# Designing a minibinder for an IrrE N-terminal-like protein

The target was an IrrE N-terminal-like domain-containing protein from Brachybacterium.

Target sequence: MRPPEIIDAALPEGILGYTDGVSRIWLDRELTAVDRRVVLDHELIHYVRGHRGHCIAVVEHGIDREVALGLIHLDDLGEAAAWSEHVVVIAEELDVMPETVIDRLHALTPGERAVLRARLTDAHWVA

Starting minibinder: NDENPIILYLKIKETISSAEELEKGLDILKKKFKSKGNEELFEIIKETILEMIEEAKEREKAQ

Structure prediction before any mutation:
Amino acid sequence: MRPPEIIDAALPEGILGYTDGVSRIWLDRELTAVDRRVVLDHELIHYVRGHRGHCIAVVEHGIDREVALGLIHLDDLGEAAAWSEHVVVIAEELDVMPETVIDRLHALTPGERAVLRARLTDAHWVA
Amino acid sequence: NDENPIILYLKIKETISSAEELEKGLDILKKKFKSKGNEELFEIIKETILEMIEEAKEREKAQ
């Protein structure tokens, strides 16, 4: 499979990115650099899997989880969360979207959760 | 597969956390995207890997 052409375009309201699964990815031209990075990774997963613009919510949530795992290392999450309990601030520190941080938290395994809890005991805010 | 530069990019993000290995991965990605004629996509994904390298350097400095 060859790399897609990336097209910045005015997309319909509520659409941040799109791919035909064959040759192209469209990204909304008003995305911030951070949002663009996250949305591109999401669309790249659709692209390499050949998805053609009709994925159900389970598939979309699975891709969101994969993007979060790929962008947020556990140690970096722990370091950022040690400084702030606010998701928006954590996301700014990690250079991702707030939704990406939430997805990463939901993707924690029991072992990872235990590691974070031990690291953040002094902060006393991790659930 | 390892020959597809997008799949390699996604794998590097998921599995490699050291600054040195990320830097090596970035060099490999540059060559693979160049050989496929999509240097524009490389310039975009490069920013993601560079951010990961900076984060890895901070982890390693704190260790």

All structures and binding outcomes here are computational predictions, and none was measured experimentally.

## Trial 1: p.Asn38His, p.Ile44Val, p.Arg59Val

The starting design served as the first reference, the best design so far. All three swaps lay in its third helix. Asn38 hydrogen-bonded to the backbone of target Pro3 and Pro4, and Ile44 rested on target Ile6 and Leu40. Arg59 lay against target His73, Asp75 and Asp76, forming a salt bridge with the last.

Much weaker binding was computed for this combination, and no reliable pose emerged. Losing the hydrogen bonds or the salt bridge could have mattered, but the swaps could not be judged separately.

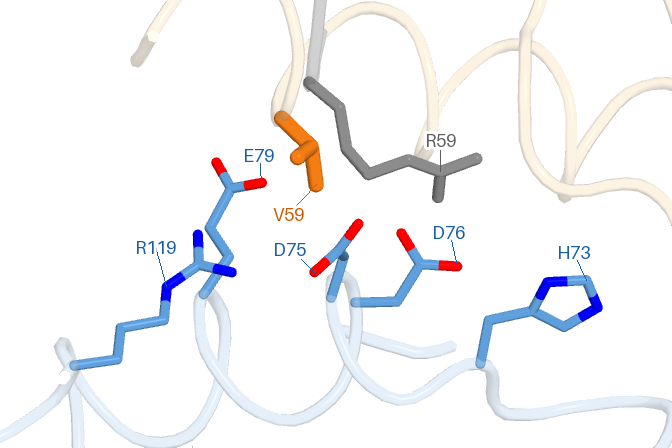
The p.Arg59Val swap near target His73, Asp75 and Asp76, with the old side chain gray, the new one orange and target residues blue. Each close-up shows one of several predicted models, with close polar atoms joined by dashes; the discussion ignores those that don't recur across predictions.

## Trial 2: p.Ile6Val, p.Phe33Trp, p.Arg59His

Binder Ile6, in the first helix, nestled among target Pro4, Leu44, Tyr47 and Val48. Phe33, in the second, touched target Pro3, while Arg59 paired with target Asp76.

Predicted binding deteriorated sharply, leaving the binder's placement uncertain. Valine offers less nonpolar surface, tryptophan needs more room, and histidine is shorter than arginine and mostly uncharged. Any of these might have contributed.

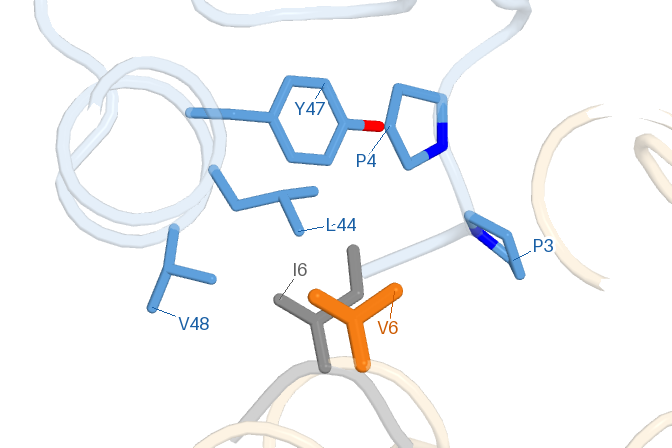
The p.Ile6Val swap beside target Pro4, Leu44, Tyr47 and Val48.

## Trial 3: p.Tyr9His

Tyr9, in the binder's first helix, lay against target Asp41 and Leu44 and hydrogen-bonded to the aspartate.

The binder with this swap was predicted to underperform the reference badly and had no dependable pose. Histidine can also hydrogen-bond, but its smaller ring probably could not reach the carboxylate while covering the leucine.

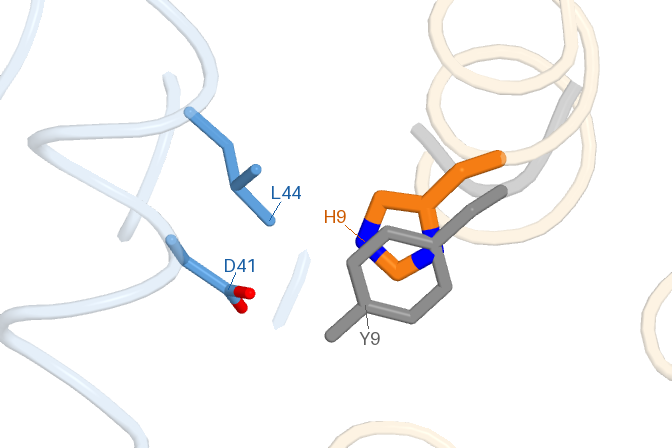
The p.Tyr9His variant laid onto the earlier pose, with target Asp41 and Leu44.

## Trial 4: p.Leu41Met, p.Ile44Gln, p.Glu55Arg

In the binder's third helix, Leu41 touched target Pro4, Ile6 and Leu40, and Ile44 shared the latter two. Glu55 sat near the similarly charged target Asp76.

This variant was expected to bind far more avidly than the reference, and replaced it. Met41 contacted target Pro3, Pro4, Ile6 and Leu44. Gln44 stayed against target Ile6 and added a hydrogen bond to target Arg36. Arg55 leaned on target Asp76 and Leu94, hydrogen-bonded to the backbone of Glu93 and Leu94, and formed a salt bridge with Asp95. Binder Arg59 meanwhile lost its packing against Asp76.

Turning repulsion into attraction at an acidic patch plausibly helped, although this trial could not apportion the gain among the swaps.

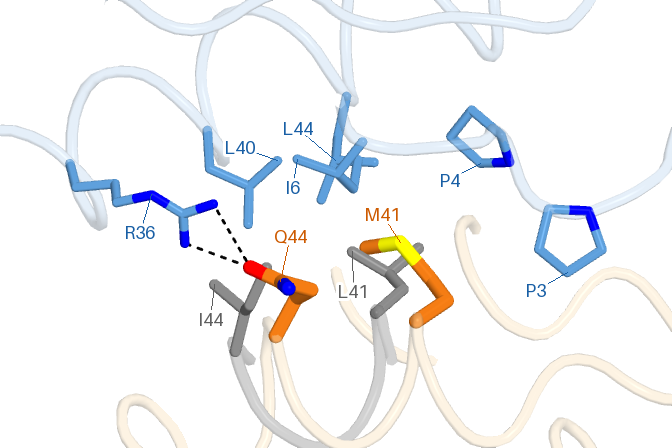
The p.Leu41Met and p.Ile44Gln swaps among target Pro3, Pro4, Ile6, Arg36, Leu40 and Leu44.

## Trial 5: p.Thr48Val

Thr48, midway along the binder's third helix, only grazed target Arg37, Asp41 and Leu71.

The calculation gave weaker binding, so the reference stood. Val48 still brushed target Arg37 and Leu71, but not Asp41, and binder Gln44 lost its packing on target Ile6. Valine has nearly threonine's shape, which suggested that the hydroxyl suited these charged surroundings better than a methyl group.

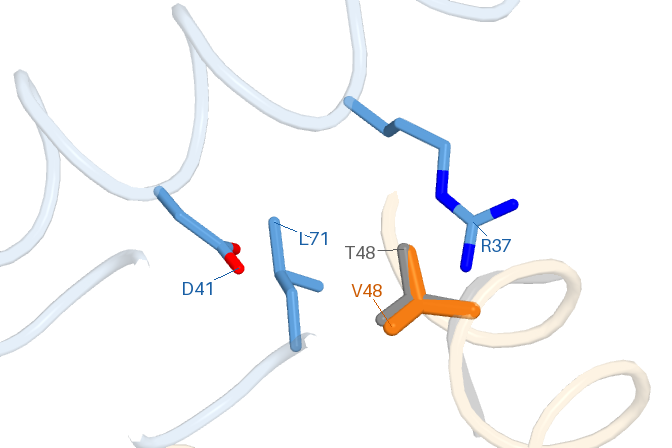
The p.Thr48Val swap near target Arg37, Asp41 and Leu71.

## Trial 6: p.Asn4Lys, p.Glu14Asp, p.Ser17Ile

Binder loop residues Asn4 and Ser17 lightly touched target Met1 and His73, respectively. Glu14, in the first helix, just reached target Gly70.

Modelled binding deteriorated greatly, and no convincing pose was found. Such faint contacts did not explain the loss. The swaps may have disturbed the ends of the binder's first helix.

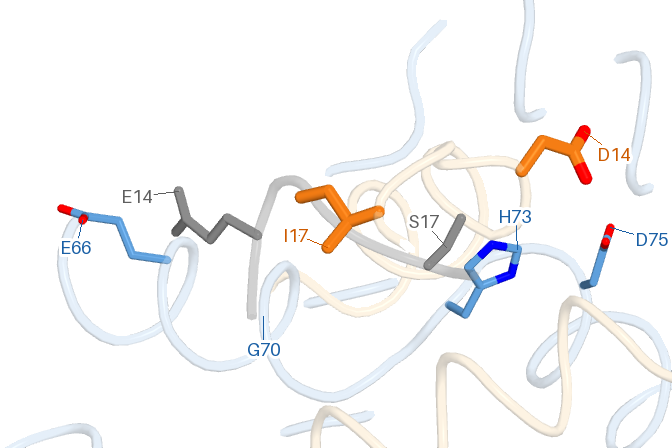
The p.Ser17Ile and p.Glu14Asp swaps laid onto the earlier pose, near target Glu66, Gly70, His73 and Asp75.

## Trial 7: p.Phe33Ile

Phe33, in the binder's second helix, rested against target Pro3.

The isoleucine binder fell far short of the reference in the prediction and could not be placed reliably. Flat aromatic rings stack well on proline, and a branched side chain may have lost that fit or unsettled the binder's own packing. Tryptophan had appeared here only alongside other swaps, so whether another ring would serve remained open.

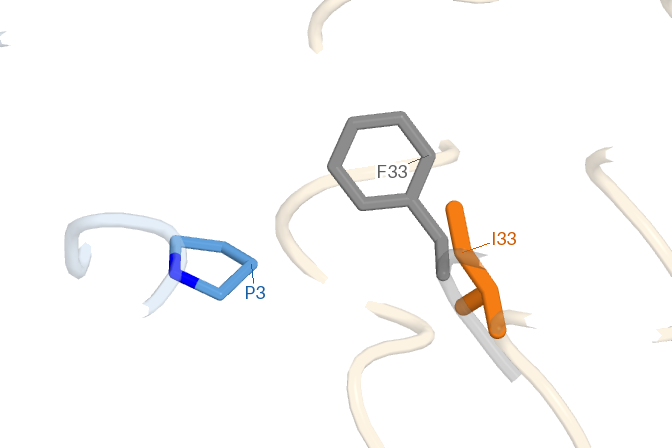
The p.Phe33Ile variant laid onto the earlier pose, beside target Pro3.

## Trial 8: p.Leu10Phe, p.Ile45Arg, p.Glu51Gln

Leu10, in the binder's first helix, contacted target Ile45. In the third helix, the binder's own Ile45 skimmed target Leu40 and Leu44. Glu51 formed a salt bridge with target Arg37 while lying against the similarly charged Asp95.

This variant was predicted to bind much less avidly than the reference, with no trustworthy pose. Crowding by phenylalanine, a charge beside leucines and the lost salt bridge were all possible causes.

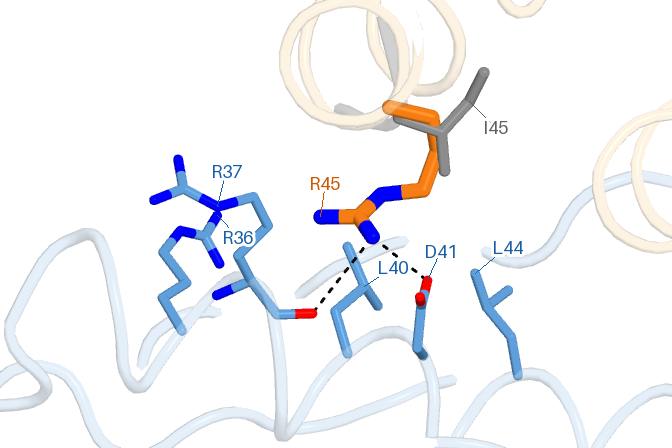
The p.Ile45Arg swap near target Arg36, Arg37, Leu40, Asp41 and Leu44.

## Trial 9: p.Asn38Gln

In the reference, Asn38 at the start of the binder's third helix touched target Pro3 but no longer showed the starting design's backbone hydrogen bonds.

Tighter binding was computed for this swap, and the variant became the reference. Gln38 also touched Pro3, while binder Ile6 lost contact with target Tyr47, so the contacts did not explain the gain. Glutamine keeps a neutral amide and generally favors helices more than asparagine does, which may have helped.

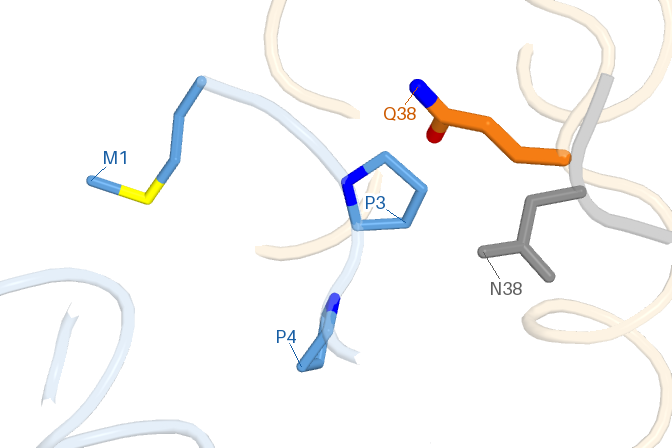
The p.Asn38Gln swap beside target Met1, Pro3 and Pro4.

## Trial 10: p.Ser17Arg, p.Glu47Arg, p.Arg55His

The binder's loop residue Ser17 grazed target His73, and Glu47 in the third helix grazed target Arg37. Arg55 engaged target Asp76 and the stretch from Glu93 to Asp95.

Binding was predicted to deteriorate markedly. Arg17 settled against target His73, while Arg47 found no lasting partner. His55 still touched target Asp76 and Leu94 but lacked the backbone hydrogen bonds and salt bridge. Binder Leu10 and Phe33 gained contacts with target Val48 and Pro3, respectively.

The added packing apparently could not offset the missing polar interactions, though placing arginine near target Arg37 may also have hurt.

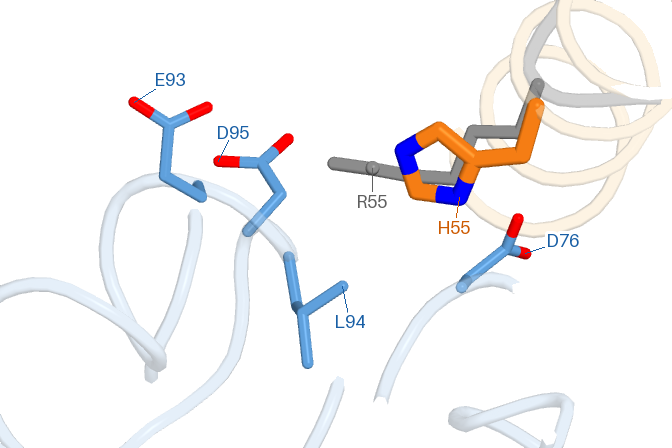
The p.Arg55His swap near target Asp76, Glu93, Leu94 and Asp95.

## Trial 11: p.Leu10Lys

Binder Leu10 made a nonpolar contact from the first helix to target Ile45.

The lysine binder was expected to underperform the reference by a wide margin. Lys10 kept that contact and formed a salt bridge with target Glu66, but also approached the positive target Arg49. Repulsion and the cost of partly burying a charge probably outweighed the new pairing. A salt bridge has to be judged together with its surroundings.

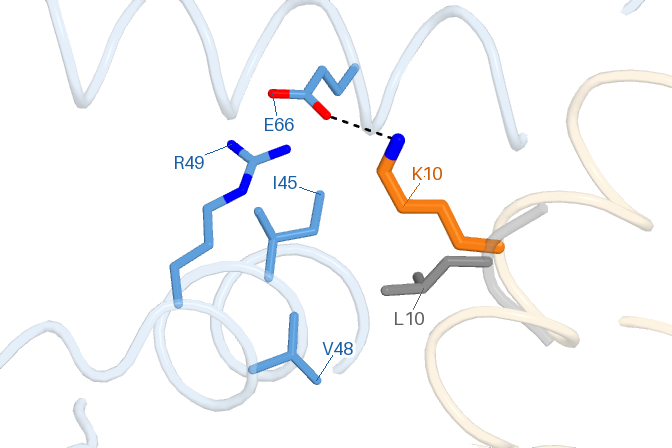
The p.Leu10Lys swap among target Ile45, Val48, Arg49 and Glu66.

## Trial 12: p.Tyr9Ile

Binder Tyr9 still hydrogen-bonded to target Asp41 and covered target Leu44.

In the model, this variant bound far less avidly than the reference and had no well-defined pose. Isoleucine has neither a ring nor a hydrogen-bonding side chain. Together with the histidine result, this suggested that the site needed tyrosine's combination of reach, flat surface and hydroxyl.

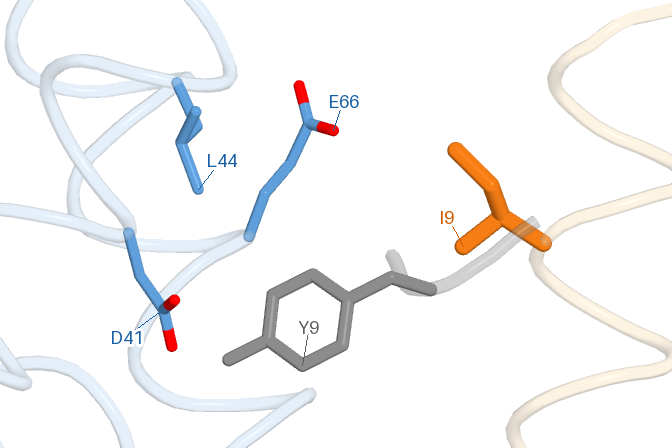
The p.Tyr9Ile variant laid onto the earlier pose, with target Asp41, Leu44 and Glu66.

## Trial 13: p.Arg55Ser

From the binder's third helix, Arg55 lay on target Asp76 and Leu94, bonded to the backbone of Glu93 and Leu94, and paired with Asp95.

Weaker binding was computed for the swap. Ser55 retained only a glancing contact with target Asp76. This single change isolated the arginine's contribution, and suggested that its length and positive, hydrogen-donating tip both suited the acidic patch.

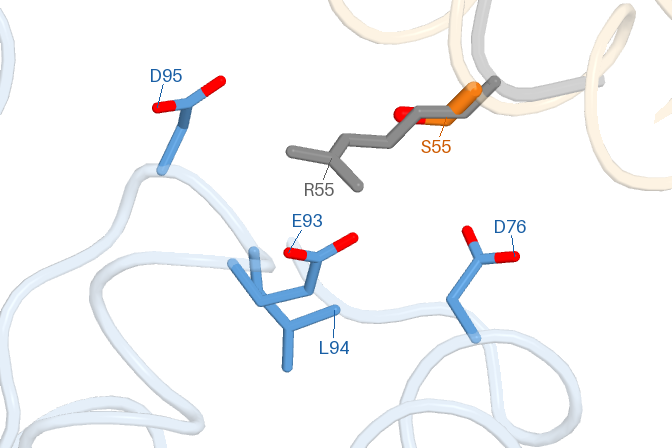
The p.Arg55Ser swap near target Asp76, Glu93, Leu94 and Asp95.

## Trial 14: p.Thr48Trp

Binder Thr48 sat in the third helix, just within reach of target Arg37, Asp41 and Leu71.

Predicted binding deteriorated severely, and the pose became uncertain. The bulky indole probably did not fit and, like valine, lacked threonine's hydroxyl. Light contact did not necessarily mean there was room to fill.

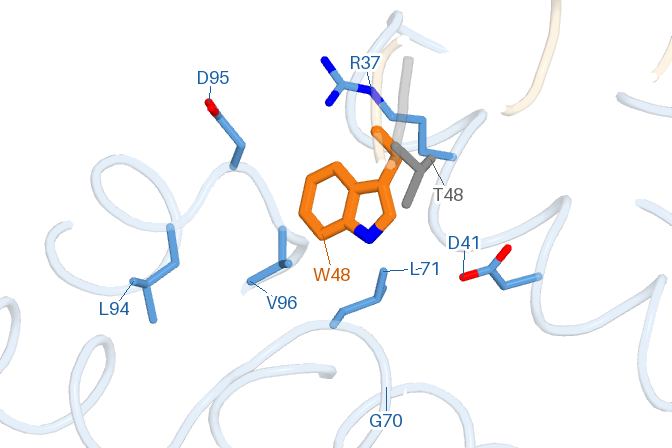
The p.Thr48Trp swap surrounded by target Arg37, Asp41, Leu71, Leu94 and Asp95.

## Trial 15: p.Lys13Leu, p.Lys36Ala, p.Met41Phe

Lys13, in the binder's first helix, formed a salt bridge with target Asp41 and touched target Gly70. Lys36, in the second, had no persistent target contact. Met41, in the third, fitted among target Pro3, Pro4, Ile6 and Leu44.

The binder with these swaps was predicted to trail the reference by far, without a credible pose. Removing the aspartate's charged partner or replacing flexible methionine with a rigid ring might have been responsible, but neither was tested alone.

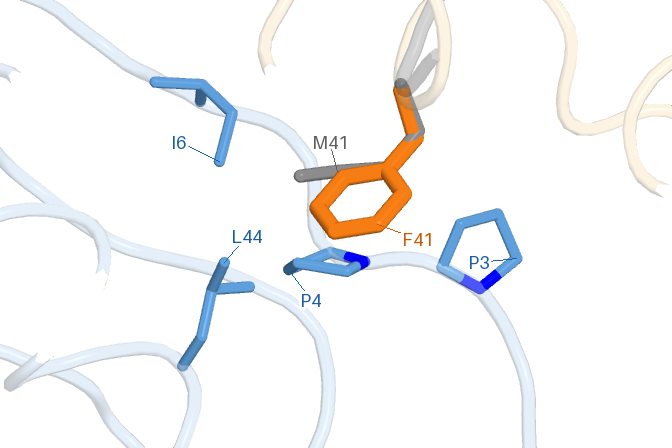
The p.Met41Phe swap laid onto the earlier pose, among target Pro3, Pro4, Ile6 and Leu44.

## Trial 16: p.Ile7Val

Ile7, in the binder's first helix, rested on target Val48.

This variant was expected to bind about as well as the reference, which was retained. Val7 kept the same contact, so isoleucine's extra carbon seemed to add little here.

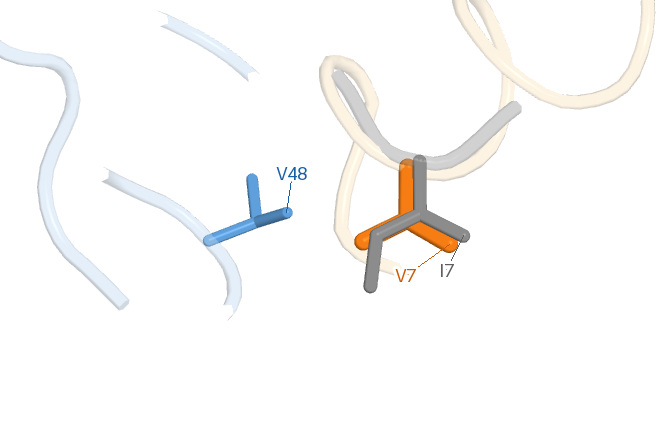
The p.Ile7Val swap beside target Val48.

## Trial 17: p.Gln38Glu, p.Arg55Ala, p.Arg59His

Along the binder's third helix, Gln38 touched target Pro3 and Arg55 engaged target Asp76 and Glu93 to Asp95. Arg59 lay against target His73 and Asp76, with a salt bridge to the latter.

Much weaker binding was computed, and no reliable pose remained. Removing both arginines from the acidic patch was a plausible cause, consistent with the serine result at position 55, though the new charge at 38 could have contributed.

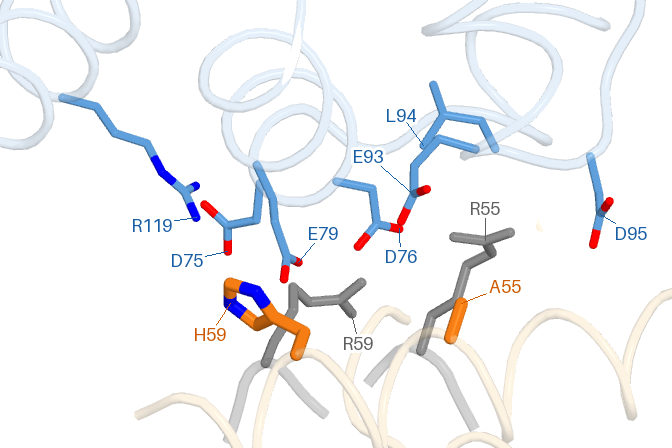
The p.Arg59His and p.Arg55Ala swaps near target Asp75, Asp76, Glu93, Leu94 and Asp95.

## The final design and what this target favors

The best design came from trial 9 and carried p.Asn38Gln, p.Leu41Met, p.Ile44Gln and p.Glu55Arg. It was predicted to bind far better than the starting design, with a confidently modelled interface.

Final minibinder: NDENPIILYLKIKETISSAEELEKGLDILKKKFKSKGQEEMFEQIKETILEMIERAKEREKAQ

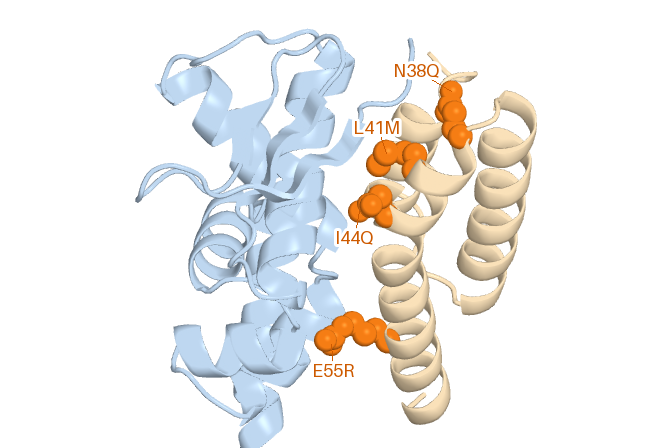
The final complex, with the target pale blue, the binder pale orange and side chains that differ from the start shown as orange spheres.

The predictions favored nonpolar binder residues against the target's Pro3, Pro4, Ile6, Leu44, Ile45 and Val48. Binder Ile6, Leu10 and Met41 covered this surface, with either isoleucine or valine at 7. Phenylalanine was preferred to isoleucine at 33, and glutamine to asparagine at 38.

The target's charged residues were best met by polar partners with enough reach. Binder Tyr9 and Lys13 engaged target Asp41, Gln44 and Glu51 met target Arg36 and Arg37, and Arg55 and Arg59 served the acidic patch around target Asp76 and Asp95. Among these, single swaps supported only Tyr9 and Arg55 directly.

The predictions argued against replacing Tyr9 with histidine or isoleucine, putting lysine at 10, or shortening Arg55. They also favored keeping a small polar threonine at 48, avoiding both nonpolar valine and bulky tryptophan.